Designing a minibinder against an EthD family reductase

The target was an EthD family reductase from Rhodocyclales: MIKVTVMYPYVFGSRFDSEYYLCRHVPMVKKLLGDDLKRIDVDFGLVVDGCMQPEFSVMGHLHFESVEAFKASFGPHADMIQGDIQNYTDLIPKLQVSEIRALV

The starting minibinder was: QSLSRAFRRTLFRYYERTGDPEEVARQHGFFYEAFFRRFERRGGEVDEDATPRERRAFRALLRAYRRLRR

Co-folded model of the target and the binder:
Amino acid sequence: MIKVTVMYPYVFGSRFDSEYYLCRHVPMVKKLLGDDLKRIDVDFGLVVDGCMQPEFSVMGHLHFESVEAFKASFGPHADMIQGDIQNYTDLIPKLQVSEIRALV
Amino acid sequence: QSLSRAFRRTLFRYYERTGDPEEVARQHGFFYEAFFRRFERRGGEVDEDATPRERRAFRALLRAYRRLRR
């Protein structure tokens, strides 16, 4: 199983519309990808003691069976999913594909 | 405004902020494969509403993407 992580760098004063992201964008992605999307987690960066800002304000973690499954599922919807980003942020996300290794 | 246009503008903004088509292709090309394949099928032409700056940027990105795909 693999994870696609979309990470929005923290930028002071930048716009990230969390309501649109959680209530519009993520539900759209879940609907478009259907059962191919095995799990999605969304993380919001915390300020931890000493006023330290997180490196990433928001992270989305999308789980797929494989890289091939991700490509086949995401590819037909790339225009719609990626084109929607401007509706909630002007940030440039960083992207990483990772193998999930269980810690059991 | 079409979803394809919104997507092109997003990718163009990434190119403009970095100034480096190879960095954009390395970081984002994997996720934008469907766009680059469609762009290739159209002979490297973008839609009529693309600006000259956008057209130049996408051609640079396509060249960078092709190098990385090899």

All structures and binding effects here are computed estimates that only experiments could confirm.

The first design made the swaps S2A/R13M in a binder that could not be placed reliably on the target, so neither old residue had known contacts. The predicted effect on binding was neutral. The placement remained uncertain, and the starting sequence stayed the current lead.

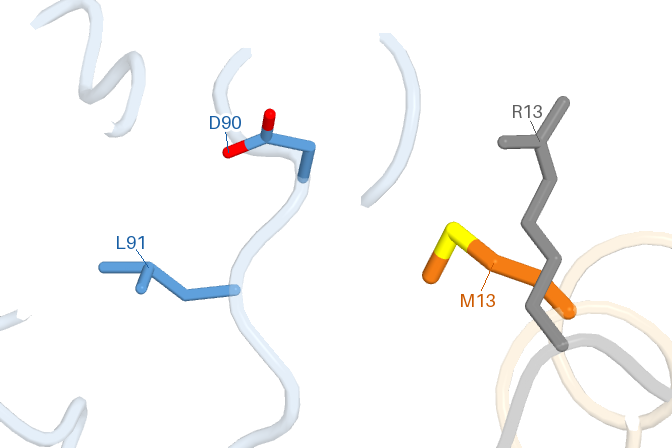
R13M near target D90 and L91, with the old side chain gray, the new one orange and target residues blue. Each close-up shows one of several predicted models, with close polar atoms joined by dashes; some don't hold up in repeat predictions, and the text doesn't count them.

Next came F7Y/R17K/E33Q, also at positions without assignable contacts. These substitutions reduced predicted affinity. With no trustworthy placement, there was no structural explanation.

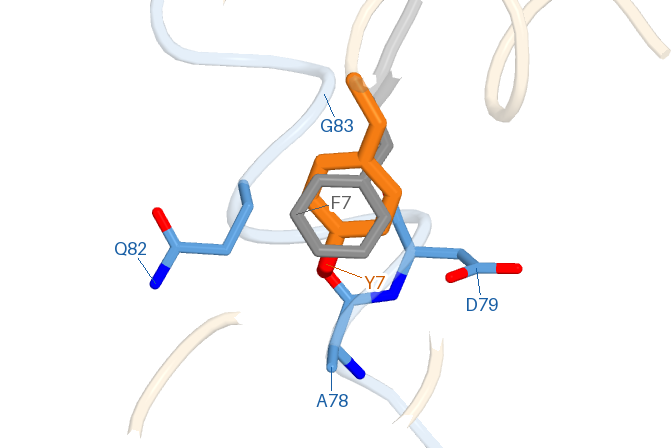
F7Y near target A78, D79, Q82 and G83.

A6K/R17W/Y32F changed both helices of the still unplaced starting binder. Binding dropped, per the model. This design also failed to settle on a site, leaving the cause unknown.

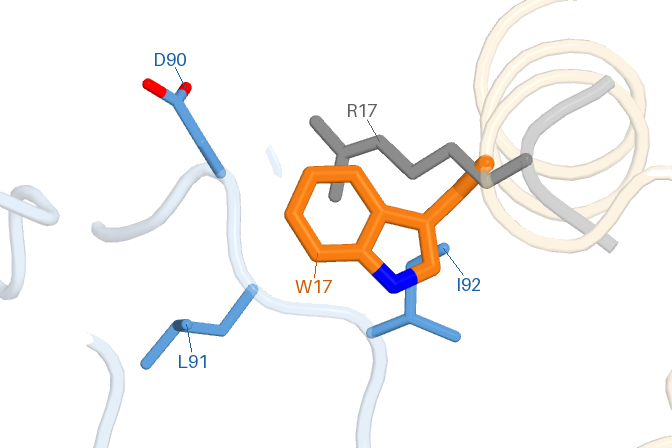
R17W near target D90, L91 and I92.

L3P/F7Y altered two residues early in the first helix, neither with established partners. The modelled interaction gained greatly in strength, and this became the current lead. The binder now had a definite position, with P3 against target D79 and M80, and Y7 against target A78, D79 and Q82. Proline is well tolerated at the start of a helix, and tyrosine suits a partly polar surface. F7Y had not been enough in its earlier combination, so the proline or the pairing may have mattered.

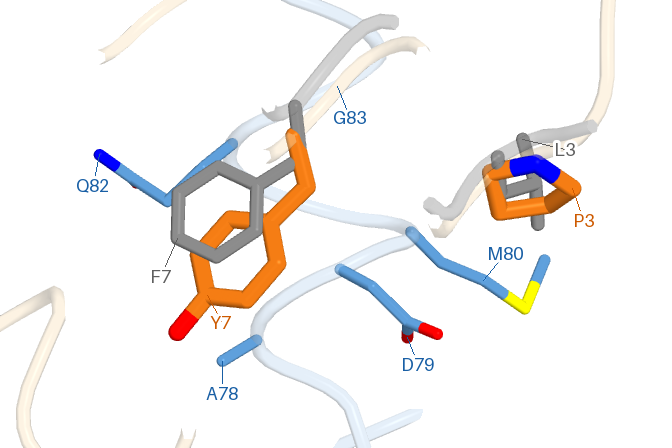
F7Y and L3P near target A78, D79, M80, Q82 and G83.

Y14F/H28Y/F31L followed. Y14 had rested on target I92 and P93, while H28 touched target P93 and L95 and hydrogen-bonded to the P93 backbone. F31, in the second helix, sat among target V4, V6, F70, F74, Q82 and L95. This variant was predicted to bind far worse. It no longer had a reliable placement, perhaps because neighboring points of attachment had been disturbed at once.

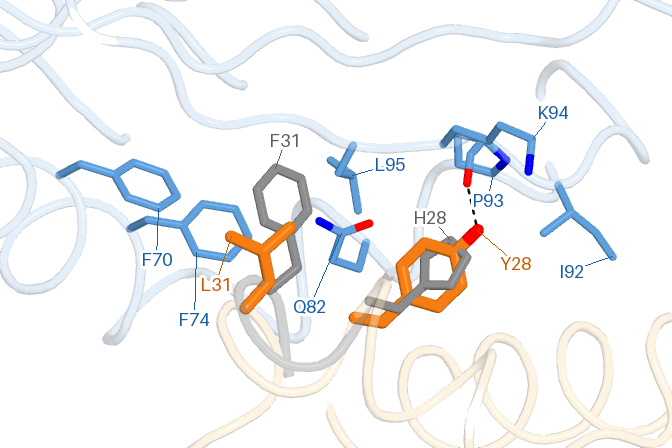
F31L and H28Y near target F70, F74, Q82, I92, P93, K94 and L95.

In F30I/A34P, the outgoing F30 had lain against target V67, F70, K71 and V97, and A34 had only grazed target G75. Introducing the pair raised predicted binding, and it joined the current lead. I30 kept only target F70, while P34 met target G75 and A78. The proline may have fitted the target helix more closely, or the smaller isoleucine may have eased the approach. Either way, position 30 touched less in the preferred design.

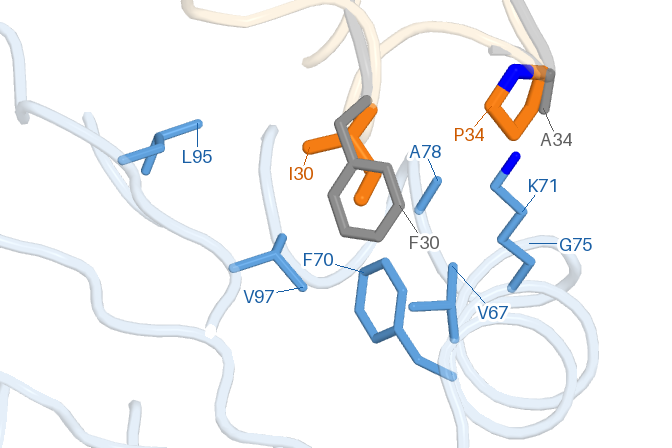
F30I and A34P near target V67, F70, K71, G75, A78, L95 and V97.

R13M/R17K/Y32F replaced two first-helix arginines that both touched target D90 and hydrogen-bonded to its backbone. R17 also reached target I92, and Y32 leaned on target Q82. The computed effect on binding was positive, and all three swaps were carried forward. M13 lay against target Q86 and D90, and F32 stayed on target Q82. K17 kept the backbone bond and I92 contact and added a salt bridge to D90. Binder T10 gained a hydrogen bond to the target Q82 backbone and contact with I85, and binder H28 reached target I92, although Q1 and P34 lost their links to target Q86 and G75, respectively. Better seating of the first helix seemed plausible, but no swap could be credited alone.

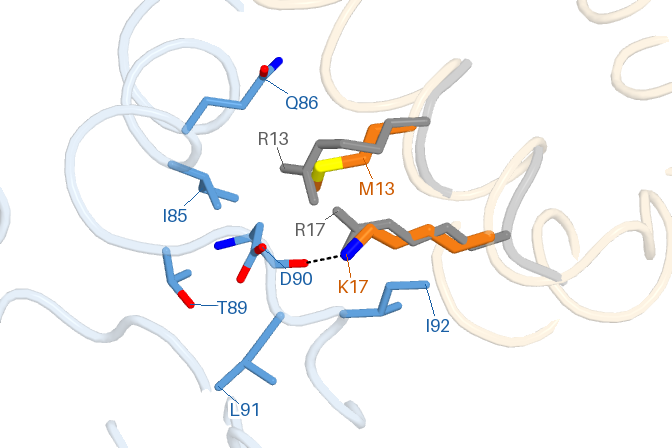
R13M and R17K near target I85, Q86, T89, D90, L91 and I92.

T10N/E33W changed that threonine, with its hold on target Q82 and I85, and a glutamate salt-bridged to target K71. The substitutions lowered predicted affinity. N10 kept the backbone bond but lost I85, and W33 lay on target K71 and G75 without a charge to pair. Binder M13 lost its contacts and K17 its backbone bond. Threonine's methyl group and glutamate's charge probably suited these sites better.

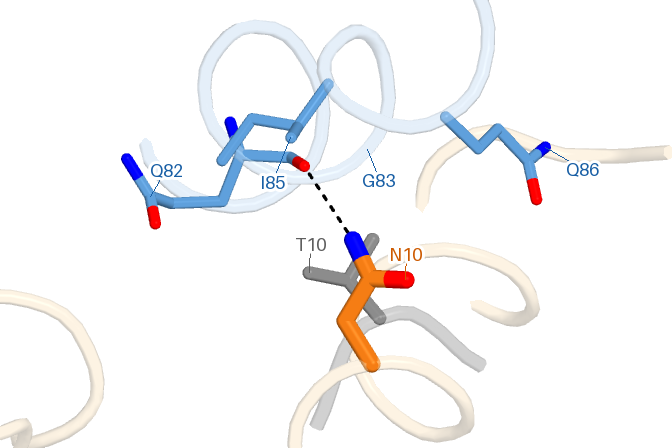
T10N near target Q82, G83, I85 and Q86.

Y14F/F31L revisited the tyrosine on target I92 and P93 and the phenylalanine in the largely hydrophobic pocket. Modelled binding fell sharply. F14 kept both partners, but L31 no longer reached target V4 and V6, suggesting that leucine was too short to fill the pocket. New contacts elsewhere, including a salt bridge from binder R38 to target D79, did not compensate.

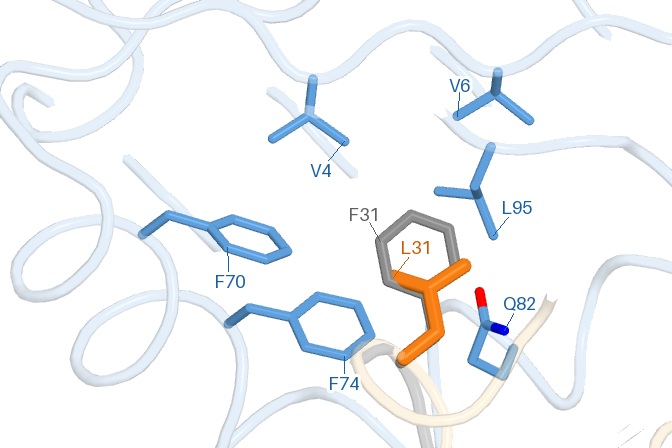
F31L near target V4, V6, F70, F74, Q82 and L95.

P3H/H28E replaced the proline on target D79 and M80 and the histidine that lay across target I92, P93 and L95 and bonded to the P93 backbone. The predicted interaction lost much of its strength against the current lead. H3 kept the proline's partners, but E28 abandoned the histidine's for a hydrogen bond to target Q82, and binder F31 lost target V4. A carboxylate was probably ill suited to this nonpolar patch, and it cannot donate a hydrogen bond to a backbone carbonyl.

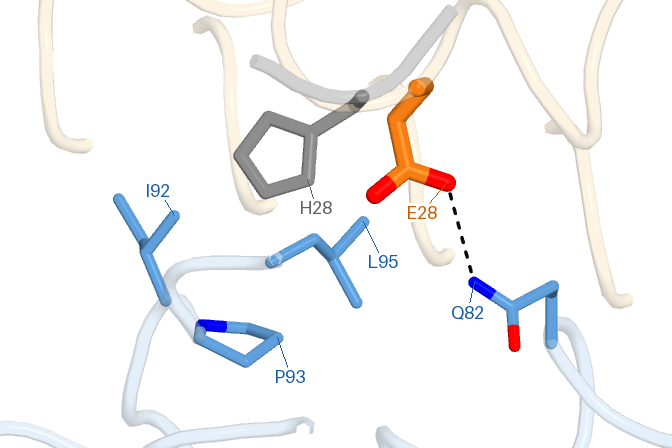
H28E near target Q82, I92, P93 and L95.

F31D/F32Y/P34T changed the pocket phenylalanine, its neighbor on target Q82 and the proline on target A78. The variant bound far worse in the prediction. It could not be positioned with any certainty. The likeliest cause was aspartate, which would be costly to bury among the target's valines and phenylalanines.

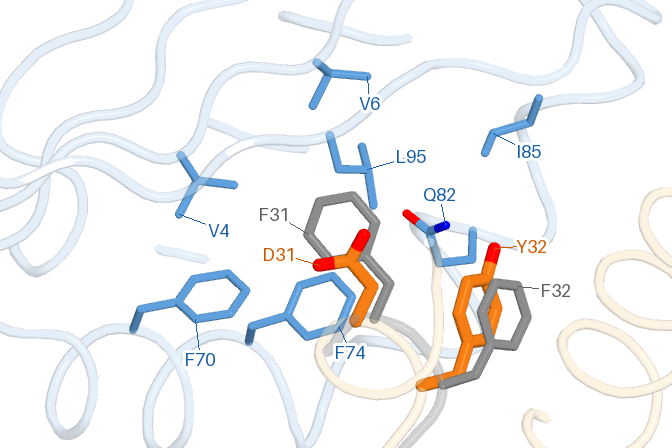
F31D and F32Y, laid onto the earlier design's pose, near target V4, V6, F70, F74, Q82, I85 and L95.

P3Q/Y14F again addressed the proline on target D79 and M80 and the tyrosine on target I92 and P93. Introducing them lowered computed binding greatly. Q3 retained only M80, F14 kept both partners, and binder K17 lost its salt bridge to target D90. The proline's rigidity or the tyrosine's hydroxyl may have helped seat the helix, though these modest contact changes did not fully explain the drop.

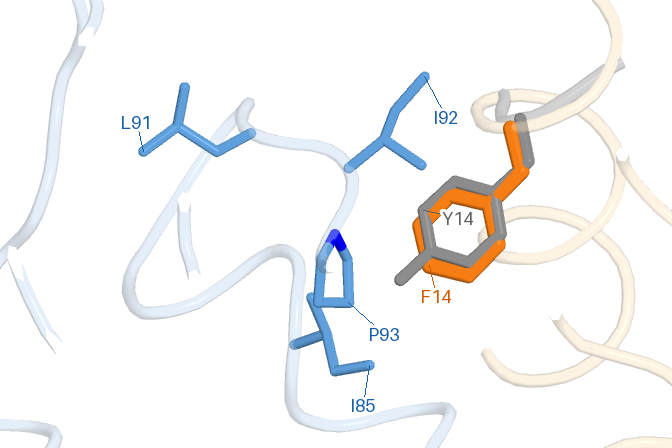
Y14F near target I85, L91, I92 and P93.

A6L/F31Y enlarged an alanine lying against target G83 and added a hydroxyl to the pocket phenylalanine. The predicted effect on binding was strongly negative. The model no longer gave a dependable placement. Leucine may have crowded the close approach that a glycine allows, or the hydroxyl may have found no room or partner in the pocket.

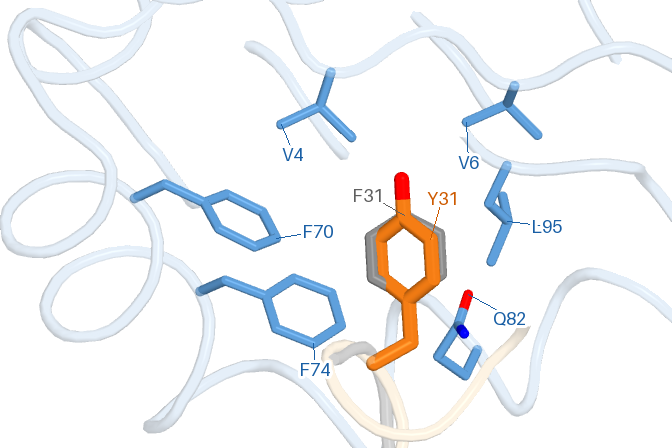
F31Y near target V4, V6, F70, F74, Q82 and L95.

F31L/F32W shrank the pocket residue and enlarged its neighbor on target Q82. The substitutions greatly reduced modelled affinity. L31 again fell short of target V4 and V6, while W32 found nothing beyond Q82. Seeing the same loss with a different accompanying swap strengthened the inference that this pocket needed phenylalanine's reach.

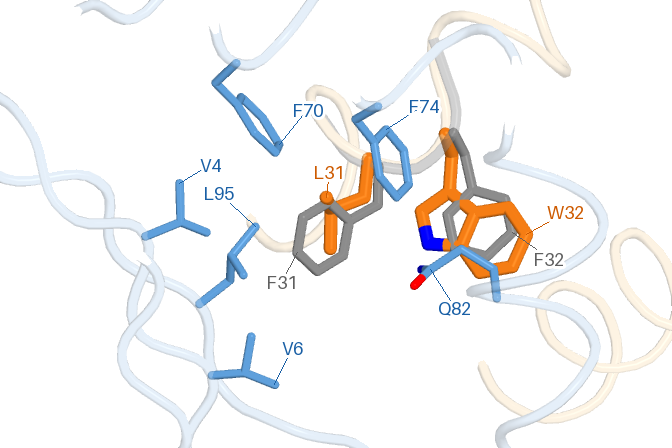
F31L and F32W near target V4, V6, F70, F74, Q82 and L95.

A6S/Y7F added a hydroxyl to the alanine on target G83 and removed one from the tyrosine on target A78, D79 and Q82. Binding fell steeply, according to the model. Both residues kept their partners, and S6 added a backbone hydrogen bond with target Q86, which binder M13 no longer touched. The contacts offered little explanation for so large a change.

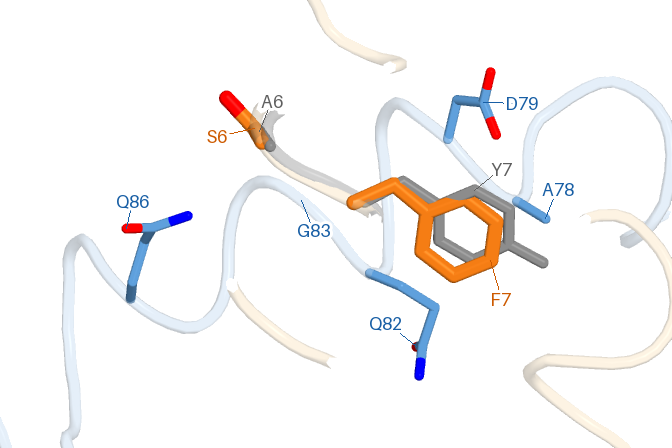
Y7F and A6S near target A78, D79, Q82, G83 and Q86.

K17R/I30R replaced the lysine engaging target D90 and I92 and the isoleucine on target F70. The computed interaction was far weaker than the current lead's. R17 kept the backbone bond and I92 but lacked the salt bridge, and R30 left F70 and merely brushed target V97. Binder M13 lost its contacts, and E33 its pairing with target K71. Lysine's shorter reach may have suited D90 better, and an arginine near K71 may have been repelled.

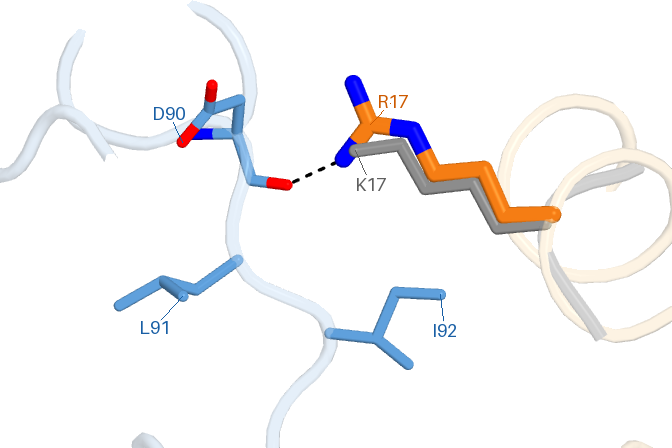
K17R near target D90, L91 and I92.

Y14M/Q27E changed the tyrosine on target I92 and P93 and a glutamine that only skimmed target K94 and L95. This variant was expected to bind worse. E27 formed a salt bridge with K94, but M14 lost P93, binder K17 lost its salt bridge, and binder H28 slipped off target I92. An added charge pair apparently could not make up for looser packing along this loop.

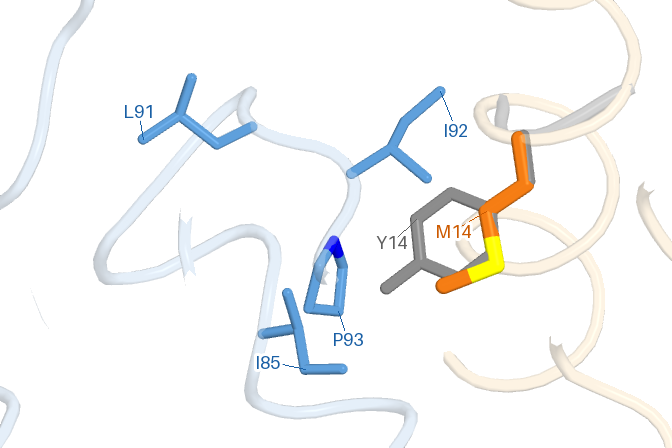
Y14M near target I85, L91, I92 and P93.

Y7F/K17L changed the tyrosine on target A78, D79 and Q82 and the lysine on target D90 and I92. Introducing the pair cut predicted binding sharply. L17 kept I92 but, lacking an amine, lost both the hydrogen bond and the salt bridge to D90, a plausible cause. F7 kept its partners, yet both designs with Y7F fared badly, so the hydroxyl may have mattered in a way the contacts did not show.

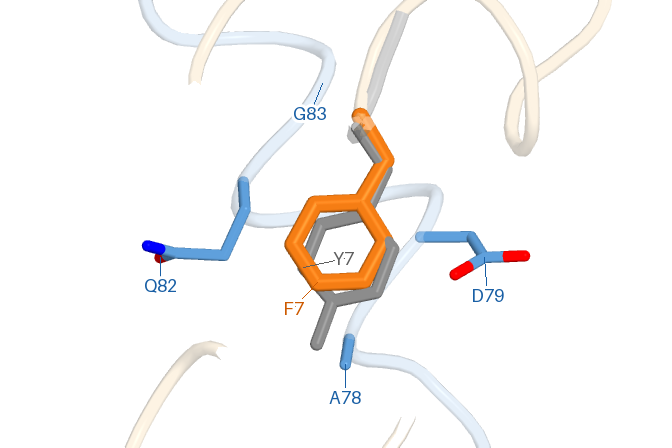
Y7F near target A78, D79, Q82 and G83.

The best design overall carried L3P/F7Y/R13M/R17K/F30I/Y32F/A34P. It had a confidently modelled interface and was predicted to bind far better than the start.

Its sequence was: QSPSRAYRRTLFMYYEKTGDPEEVARQHGIFFEPFFRRFERRGGEVDEDATPRERRAFRALLRAYRRLRR

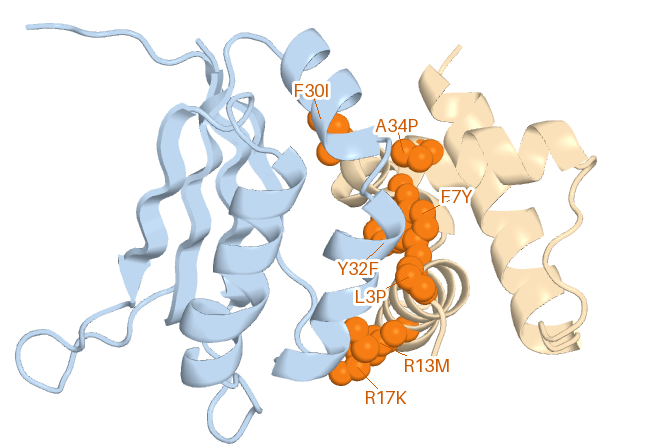
The final complex, with the target pale blue, the binder pale orange and side chains that differ from the start as orange spheres.

Because the swaps always came in groups, the preferences of single positions remain inferences. The predictions most consistently favor phenylalanine at binder position 31, filling the pocket of target V4, V6, F70, F74, Q82 and L95. Along the target loop from D90 to P93, they favor lysine at 17 to pair with D90, with tyrosine at 14 and histidine at 28 covering I92 and P93. Against the target helix from A78 to Q86, they favor proline at binder position 3, a small alanine at 6, tyrosine at 7, threonine at 10 and methionine at 13. Binder I30, F32 and P34 supply nonpolar contacts around the pocket, and E33 complements target K71.

The predictions argue against a smaller, charged or hydroxyl-bearing residue at binder position 31, an acid at 28, arginine at 30, and losing either tyrosine or the lysine. They also argue against trading this close fit for peripheral salt bridges, since those from binder positions 27 and 38 appeared in designs predicted to bind worse.